# Side-chain replacements in a nanobody against Endonuclease I

The target is bacterial Endonuclease I: MALKQRKGTSKGRAKSRLPQRKRTHPTSKYRSKFEAGVATSLQQRNLPFSYEPIVLDYVIQAKYTPDLILGNGIVVELKGFFSAQDRRKMLCVKEQHPELDIRMCFQNAKDKISRAKKSITYGAWATRHGFIWSSGTIPSSWYD

The starting nanobody, numbered sequentially along its chain, is: EVQLVESGGGLVQAGGSLRLSCVASGISVSSANLAWYRQPPGNERDWVATIDDDDIDYADSVKGRFTVSRDNAKNTLYLQMNSLEPEDTATYYCWDFINNIWGQGTLVTVSS

In silico complex, binder last:
Amino acid sequence: MALKQRKGTSKGRAKSRLPQRKRTHPTSKYRSKFEAGVATSLQQRNLPFSYEPIVLDYVIQAKYTPDLILGNGIVVELKGFFSAQDRRKMLCVKEQHPELDIRMCFQNAKDKISRAKKSITYGAWATRHGFIWSSGTIPSSWYD
Amino acid sequence: EVQLVESGGGLVQAGGSLRLSCVASGISVSSANLAWYRQPPGNERDWVATIDDDDIDYADSVKGRFTVSRDNAKNTLYLQMNSLEPEDTATYYCWDFINNIWGQGTLVTVSS
């Protein structure tokens, strides 16, 4: 079964040809010049192929060790730098362990998750995703 | 002790407006870290908006239609909801995300 329709309607011509009406602009479907070169080689040899025709899921097993478990059972993750990998991990752990009360204590919750001008802060990210969090210290109210 | 009480929910026609209130006690709204969440019928709670110090942040689905504000004299956080759509139907909650205190919720029903 064909997984995707391929486009190959127009190809560029040698530069020596005269300027003329607009033609179908070559569309670069490839992510790099190397991929394009391989694809061109296959096409020139009339060898059939499909480019990125399917998406496959895969699973990587990983383990999470909480930084702290408070005396009342609250799980606390302490973060100075909160990377994209850390954010993905915390989301997965929260989703897969809904019985745990997992909270974040940031060294500085006003730090930005990226360098973009409109980047949200660590605290804003945590709130958007339903985490209880604090900055600088673990508040006494977490033990109430 | 921190307490949050929501009010102002009700039945409203699509395209209409409603203002929700979250009255706080035990904390000051002027410096509070509060969020609005909503729970559509049969679904999980969804984030709506956050006020964290001077920063106000909105979910994409409500930007331009919903506005958060404070009334420090009444120690109240407001959610002004305009151009309401049936998809906005939910129980709306005010949440103190530092102290983990939720209000009881107020039901908003948007009819088509």
């Amino acid at each position: 079964m064909a997984l995707k329709q391929r486009k190959g309607t127009s190809k560029g011509r040698a530069k020596s040809r005269l300027p003329q009406r607009k033609r179908t602009h070559p569309t670069s479907k490839y992510r790099s010049k190397f991929e394009a070169g391989v694809a061109t080689s296959l096409q020139q040899r009339n060898l059939p192929f499909s480019y990125e025709p399917i998406v496959l899921d895969y699973v990587i097993q990983a383990k999470y060790t909480p930084d702290l478990i408070l005396g009342n059972g609250i799980v606390v993750e302490l973060k100075g730098f909160f990377s994209a990998q850390d954010r993905r991990k915390m989301l997965c752990v929260k989703e897969q362990h809904p019985e745990l009360d997992i909270r974040m204590c940031f060294q500085n919750a006003k730090d930005k998750i990226s360098r973009a001008k409109k980047s949200i802060t660590y605290g804003a990210w945590a709130t958007r995703h339903g985490f209880i969090w604090s900055s600088g210290t673990i508040p006494s109210s977490w033990y109430d | 002790e921190v307490q949050l009480v929501e009010s102002g929910g009700g039945l409203v026609q699509a395209g209409g407006s409603l203002r929700l209130s979250c009255v706080a006690s035990g904390i000051s709204v002027s410096s509070a870290n509060l969020a609005w969440y909503r729970q559509p019928p049969g679904n999980e709670r969804d984030w709506v908006a956050t006020i964290d110090d001077d920063d106000i942040d909105y979910a994409d689905s409500v930007k331009g239609r919903f506005t958060v504000s404070r009334d420090n004299a009444k120690n109240t956080l407001y959610l002004q909801m305009n151009s309401l759509e049936p998809e906005d139907t939910a129980t709306y909650y005010c949440w103190d995300f530092i102290n983990n205190i939720w209000g009881q919720g107020t039901l908003v029903t948007v009819s088509s």

All structures and binding effects described here are computed predictions, not laboratory measurements.

## T50S+D52E

In a word, the prediction for T50S+D52E is "better". The starting nanobody has no reliable placement on the target, whereas this variant settles into one. In CDR2, E52 forms a salt bridge with target K110 and rests against target W133, while S50 only grazes target T127. Glutamate reaches one carbon farther than aspartate, which may help, although the two replacements are not tested separately. This variant becomes the reference, the best design so far and the basis for further replacements.

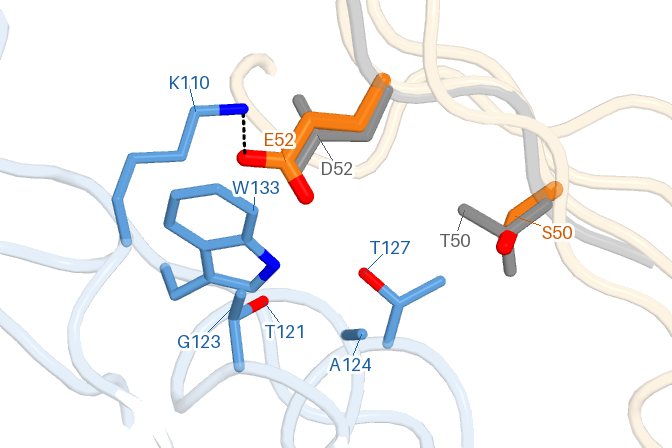
D52E and T50S near target K110, T127 and W133, with old side chains in gray, new ones in orange and target residues in blue. Here and below, any dashes link polar atoms that lie close in one sampled model; some don't hold up in repeat predictions, and the text doesn't count them.

## D57T+F97I

Versus the reference, D57T+F97I is predicted to be the weaker binder. In the reference, binder D57 pairs with target R128, and F97 in CDR3 lies against target T127 and W133, making a backbone-to-backbone hydrogen bond with the latter. The variant cannot be placed with confidence. Threonine removes a charge and isoleucine a flat ring, and either loss could be responsible. The reference stands.

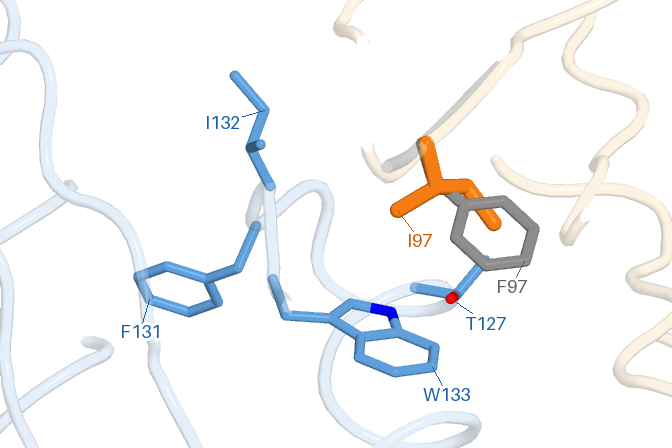
F97I beside target T127, F131, I132 and W133.

## S50G+E52K

Here S50G+E52K sharply lowers predicted binding. No dependable complex emerges, and the pair is dropped. Binder S50 has little contact to lose, but E52K puts a positive charge where an acid pairs with target K110. Repulsion between the two lysines is a reasonable inference.

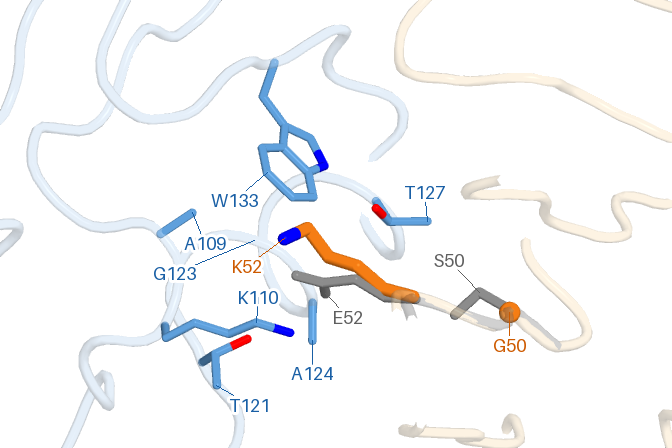
E52K and S50G laid onto the reference pose, near target K110, T127 and W133.

## S50N+N99K

If the reference receives S50N+N99K, it is expected to bind much less strongly. Binder N99 hydrogen-bonds to target S141 beforehand, and afterwards the nanobody has no settled position. Lysine may suit that polar contact poorly, or the larger asparagine at binder position 50 may crowd target T127. Neither replacement is kept.

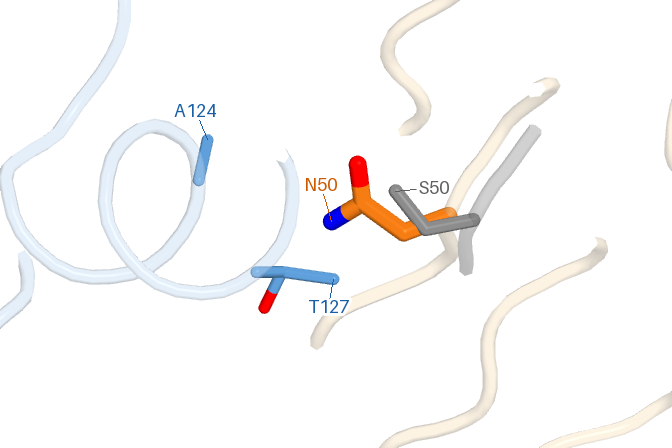
S50N next to target A124 and T127.

## E52L+W95G

Introduce E52L+W95G and what you get is a steep decline in modelled binding. In the reference, binder W95 covers target G130, F131 and I132. Glycine removes that broad surface and loosens the CDR3 backbone, while leucine gives up the salt bridge to target K110. The variant has no trustworthy placement, and the blame cannot be divided between its replacements. The reference is unchanged.

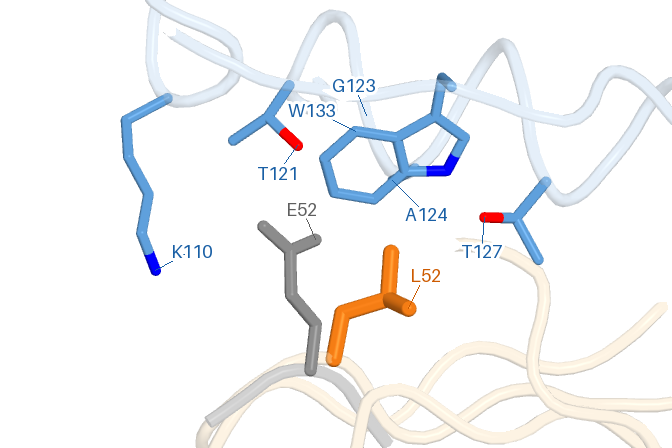
E52L among target K110, G123, A124, T127 and W133.

## A35E+I98L

Summed up briefly, the computed outcome of A35E+I98L is "far worse". Binder A35 just brushes target T127, while I98 leans on target W133 and has a backbone hydrogen bond to target W142. The variant loses its defined position and is set aside. Glutamate may force a charge into a tight space, or leucine's different branching may disturb the fit of CDR3.

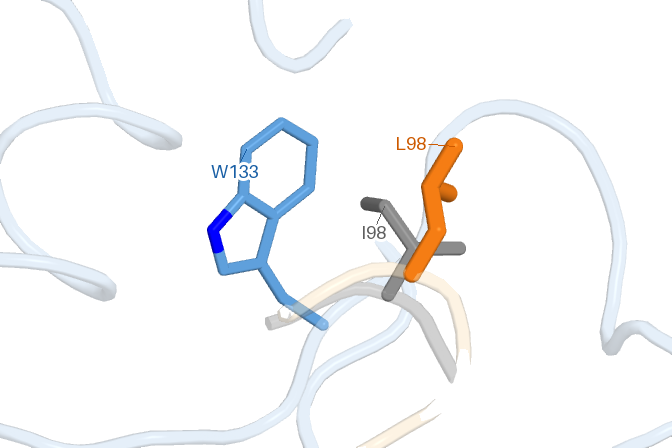
I98L overlaid on the reference pose beside target W133.

## E52R+D55H

Compared with the reference, E52R+D55H is expected to be a much weaker binder. Binder E52 and D55 both form salt bridges with target K110. The replacements remove both negative charges and add a positive one, and no convincing complex remains. This suggests that a positive side chain is unwelcome near that lysine. The reference stays.

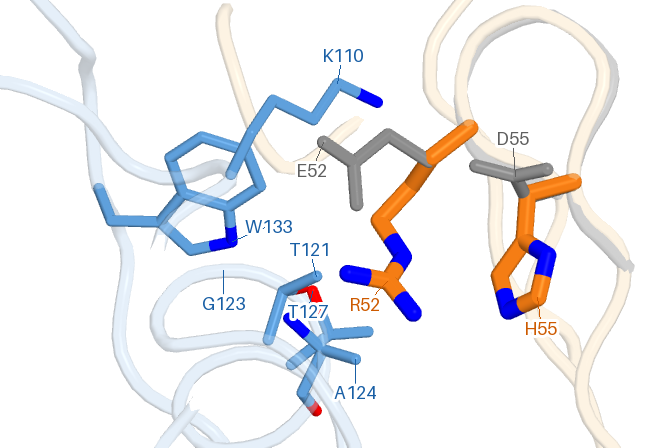
E52R and D55H superimposed on the reference pose, near target K110, T121 and W133.

## S50G+E52I

Here S50G+E52I raises predicted binding. Binder I52 gives up the salt bridge to target K110 but nestles against target G123, A124 and T127 as well as W133. G50 makes no consistent contact. Elsewhere, binder W47 gains contact with target T127, and binder D53 trades its salt bridge with target K110 for simple packing.

Nonpolar packing against the target helix seems to be worth more here than the charge pairs. Notice also that S50G+E52K differs from this variant only at position 52, so isoleucine clearly outperforms lysine there. Glycine's own contribution remains unknown. This variant becomes the reference.

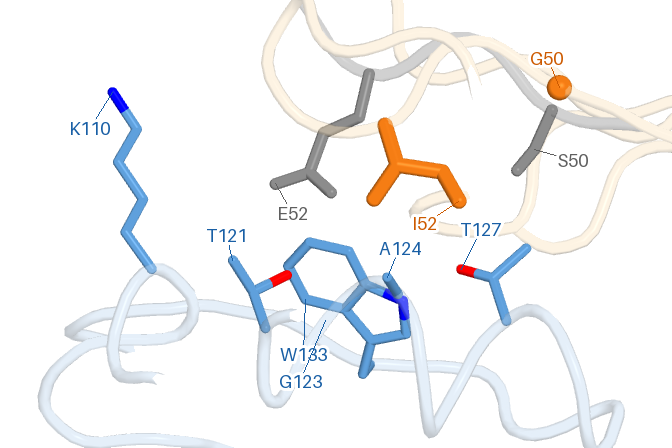
E52I and S50G with target K110, G123, A124, T127 and W133.

## I52Y+F97H

With I52Y+F97H, the nanobody is predicted to bind far less strongly. Binder I52 and F97 both touch target T127 and W133, so the replacements alter one patch from two positions, and the placement becomes unreliable. Tyrosine may be too bulky against the helix, and histidine may be too polar to stand in for phenylalanine. Neither is carried forward.

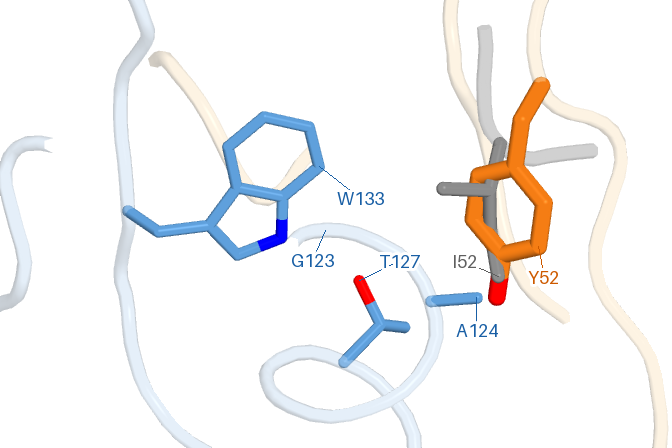
I52Y facing target G123, A124, T127 and W133.

## D53S+D57P

Introduce D53S+D57P and the result is a large drop in computed binding. In the reference, binder D53 rests against target K110 and D57 forms a salt bridge with target R128. The variant, lacking both acids, finds no clear position. Lost attraction to these basic residues is a plausible cause, and proline may also distort the local backbone. The reference holds.

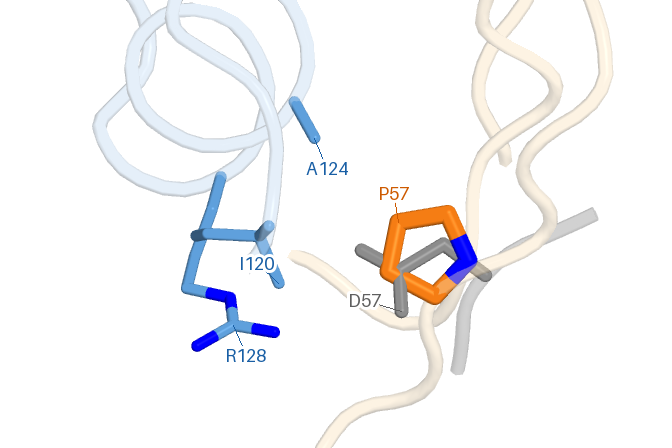
D57P near target I120, A124 and R128.

## D57S+W95F

The short verdict on D57S+W95F is a predicted "much worse". Serine cannot reproduce the salt bridge from binder D57 to target R128, and phenylalanine offers target G130 and F131 a smaller ring than binder W95 does. The complex is no longer well defined, and the variant is discarded. Threonine, proline and serine at position 57 all accompany a decline, which suggests that the acid matters, though each comes with a second replacement.

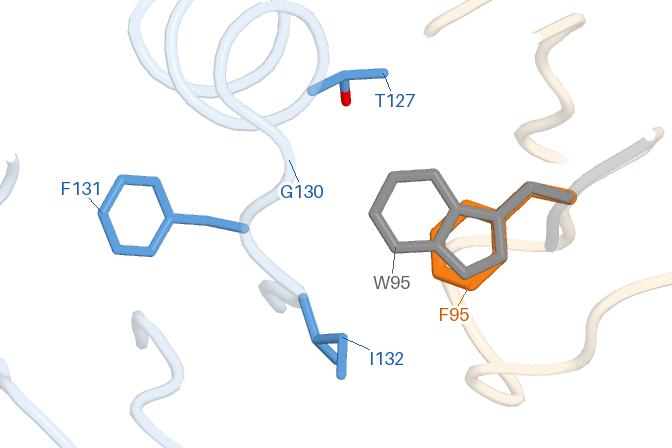
W95F laid onto the reference pose beside target T127, G130, F131 and I132.

## F97P

Versus the reference, F97P is predicted to be the stronger binder by a wide margin. Binder P97 keeps phenylalanine's contacts with target T127 and W133, including the backbone hydrogen bond to W133. Nearby, binder N33 now meets target W133 and binder W95 reaches target T127, while binder W47 loses its contact with T127.

Proline has no backbone NH, so it must accept that hydrogen bond through its carbonyl. Its ring may hold CDR3 in a suitable shape, and its smaller size may let neighbors approach the target. Because this replacement comes alone, the gain belongs to it. The variant becomes the reference.

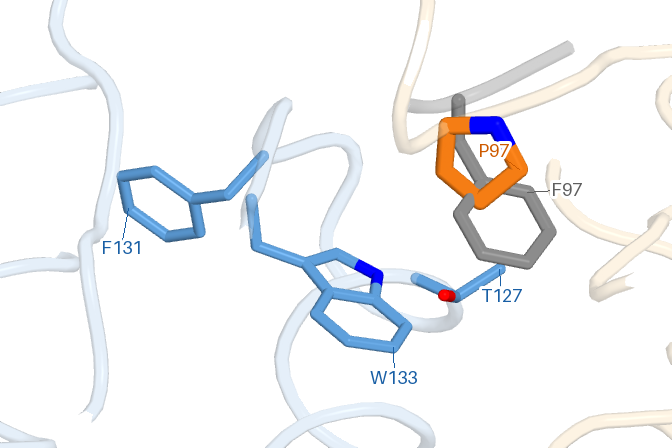
F97P against target T127, F131 and W133.

## N99L

Here N99L keeps modelled binding about steady. The hydrogen bond from binder N99 to target S141 gives way to a glancing contact from leucine. That bond therefore appears to contribute little in this design, perhaps because water can satisfy the same polar groups. With no clear gain, the reference retains N99.

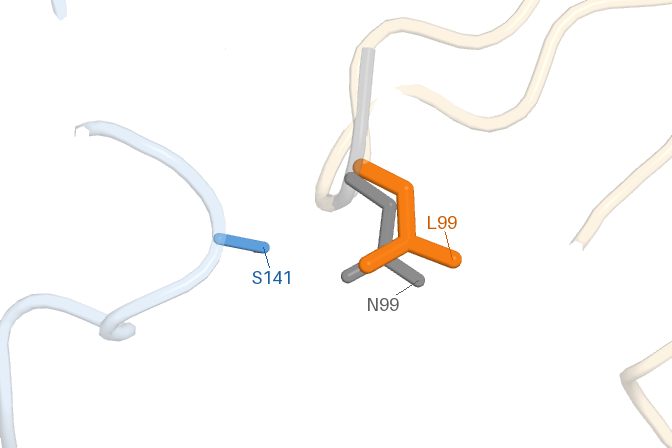
N99L beside target S141.

## D53S+P97L

If D53S+P97L is applied, the nanobody is expected to bind much more weakly. The replacements affect binder D53, which touches target K110, and P97, which sits on target T127 and W133. No reliable arrangement survives. Leucine adds bulk and releases proline's backbone constraint, which may explain the decline, but losing the aspartate could matter too. The reference is retained.

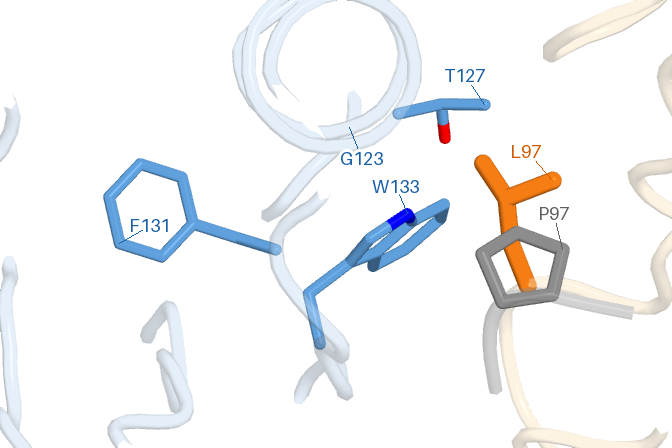
P97L overlaid on the reference pose, near target G123, T127, F131 and W133.

## N33S+P97R

Introduce N33S+P97R and you get a severe decline in predicted binding. Binder N33 and P97 both lie against target W133 in the reference, whereas the variant has no secure placement. Serine may be too short to maintain the contact, and the long, charged arginine probably fits poorly where proline sits. Neither replacement is adopted.

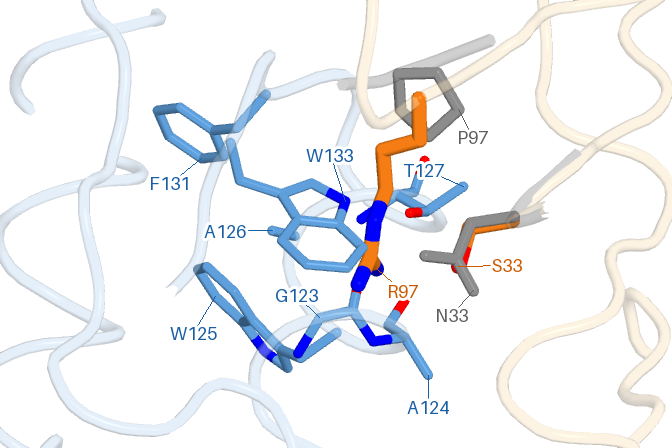
P97R and N33S superimposed on the reference pose, near target G123, T127, F131 and W133.

## The final design: T50G+D52I+F97P

The best design overall is the reference established by F97P: EVQLVESGGGLVQAGGSLRLSCVASGISVSSANLAWYRQPPGNERDWVAGIIDDDIDYADSVKGRFTVSRDNAKNTLYLQMNSLEPEDTATYYCWDPINNIWGQGTLVTVSS

It differs from the start by T50G+D52I+F97P, has a confidently modelled interface, and is predicted to bind far better.

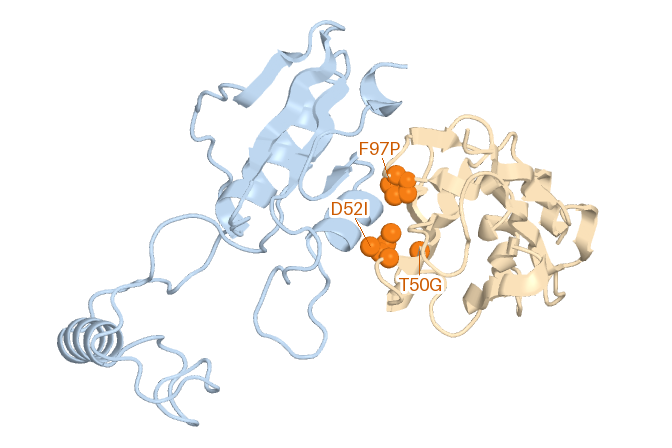
The whole final complex, with the target in pale blue, the binder in pale orange and the side chains that differ from the start as orange spheres.

## What this target wants from a binder

The predictions favor compact, nonpolar side chains around target T127 and W133. Isoleucine at binder position 52 covers these residues along with target G123 and A124. Proline at binder position 97, the only gain traced to a lone replacement, packs there while preserving a backbone hydrogen bond. Binder N33 and I98 also meet target W133, and glycine is accommodated at binder position 50.

Beside this core, the favored design keeps a large aromatic, W95, across target T127 and G130 to I132, with binder N100 also touching I132. From the framework, Y37 hydrogen-bonds to the target backbone at T127, R128 and G130, and W47 rests on target R128. Acids face the basic residues, with binder D57 paired to target R128 and D53 against target K110. Binder position 99 appears more permissive, accepting asparagine or leucine.

The predictions disfavor positive charge at binder position 52. They also caution against tyrosine there, exchanging P97 for a longer side chain, shrinking W95 and removing the CDR2 acids at 53 and 57, although these warnings rest on paired replacements and are correspondingly less certain.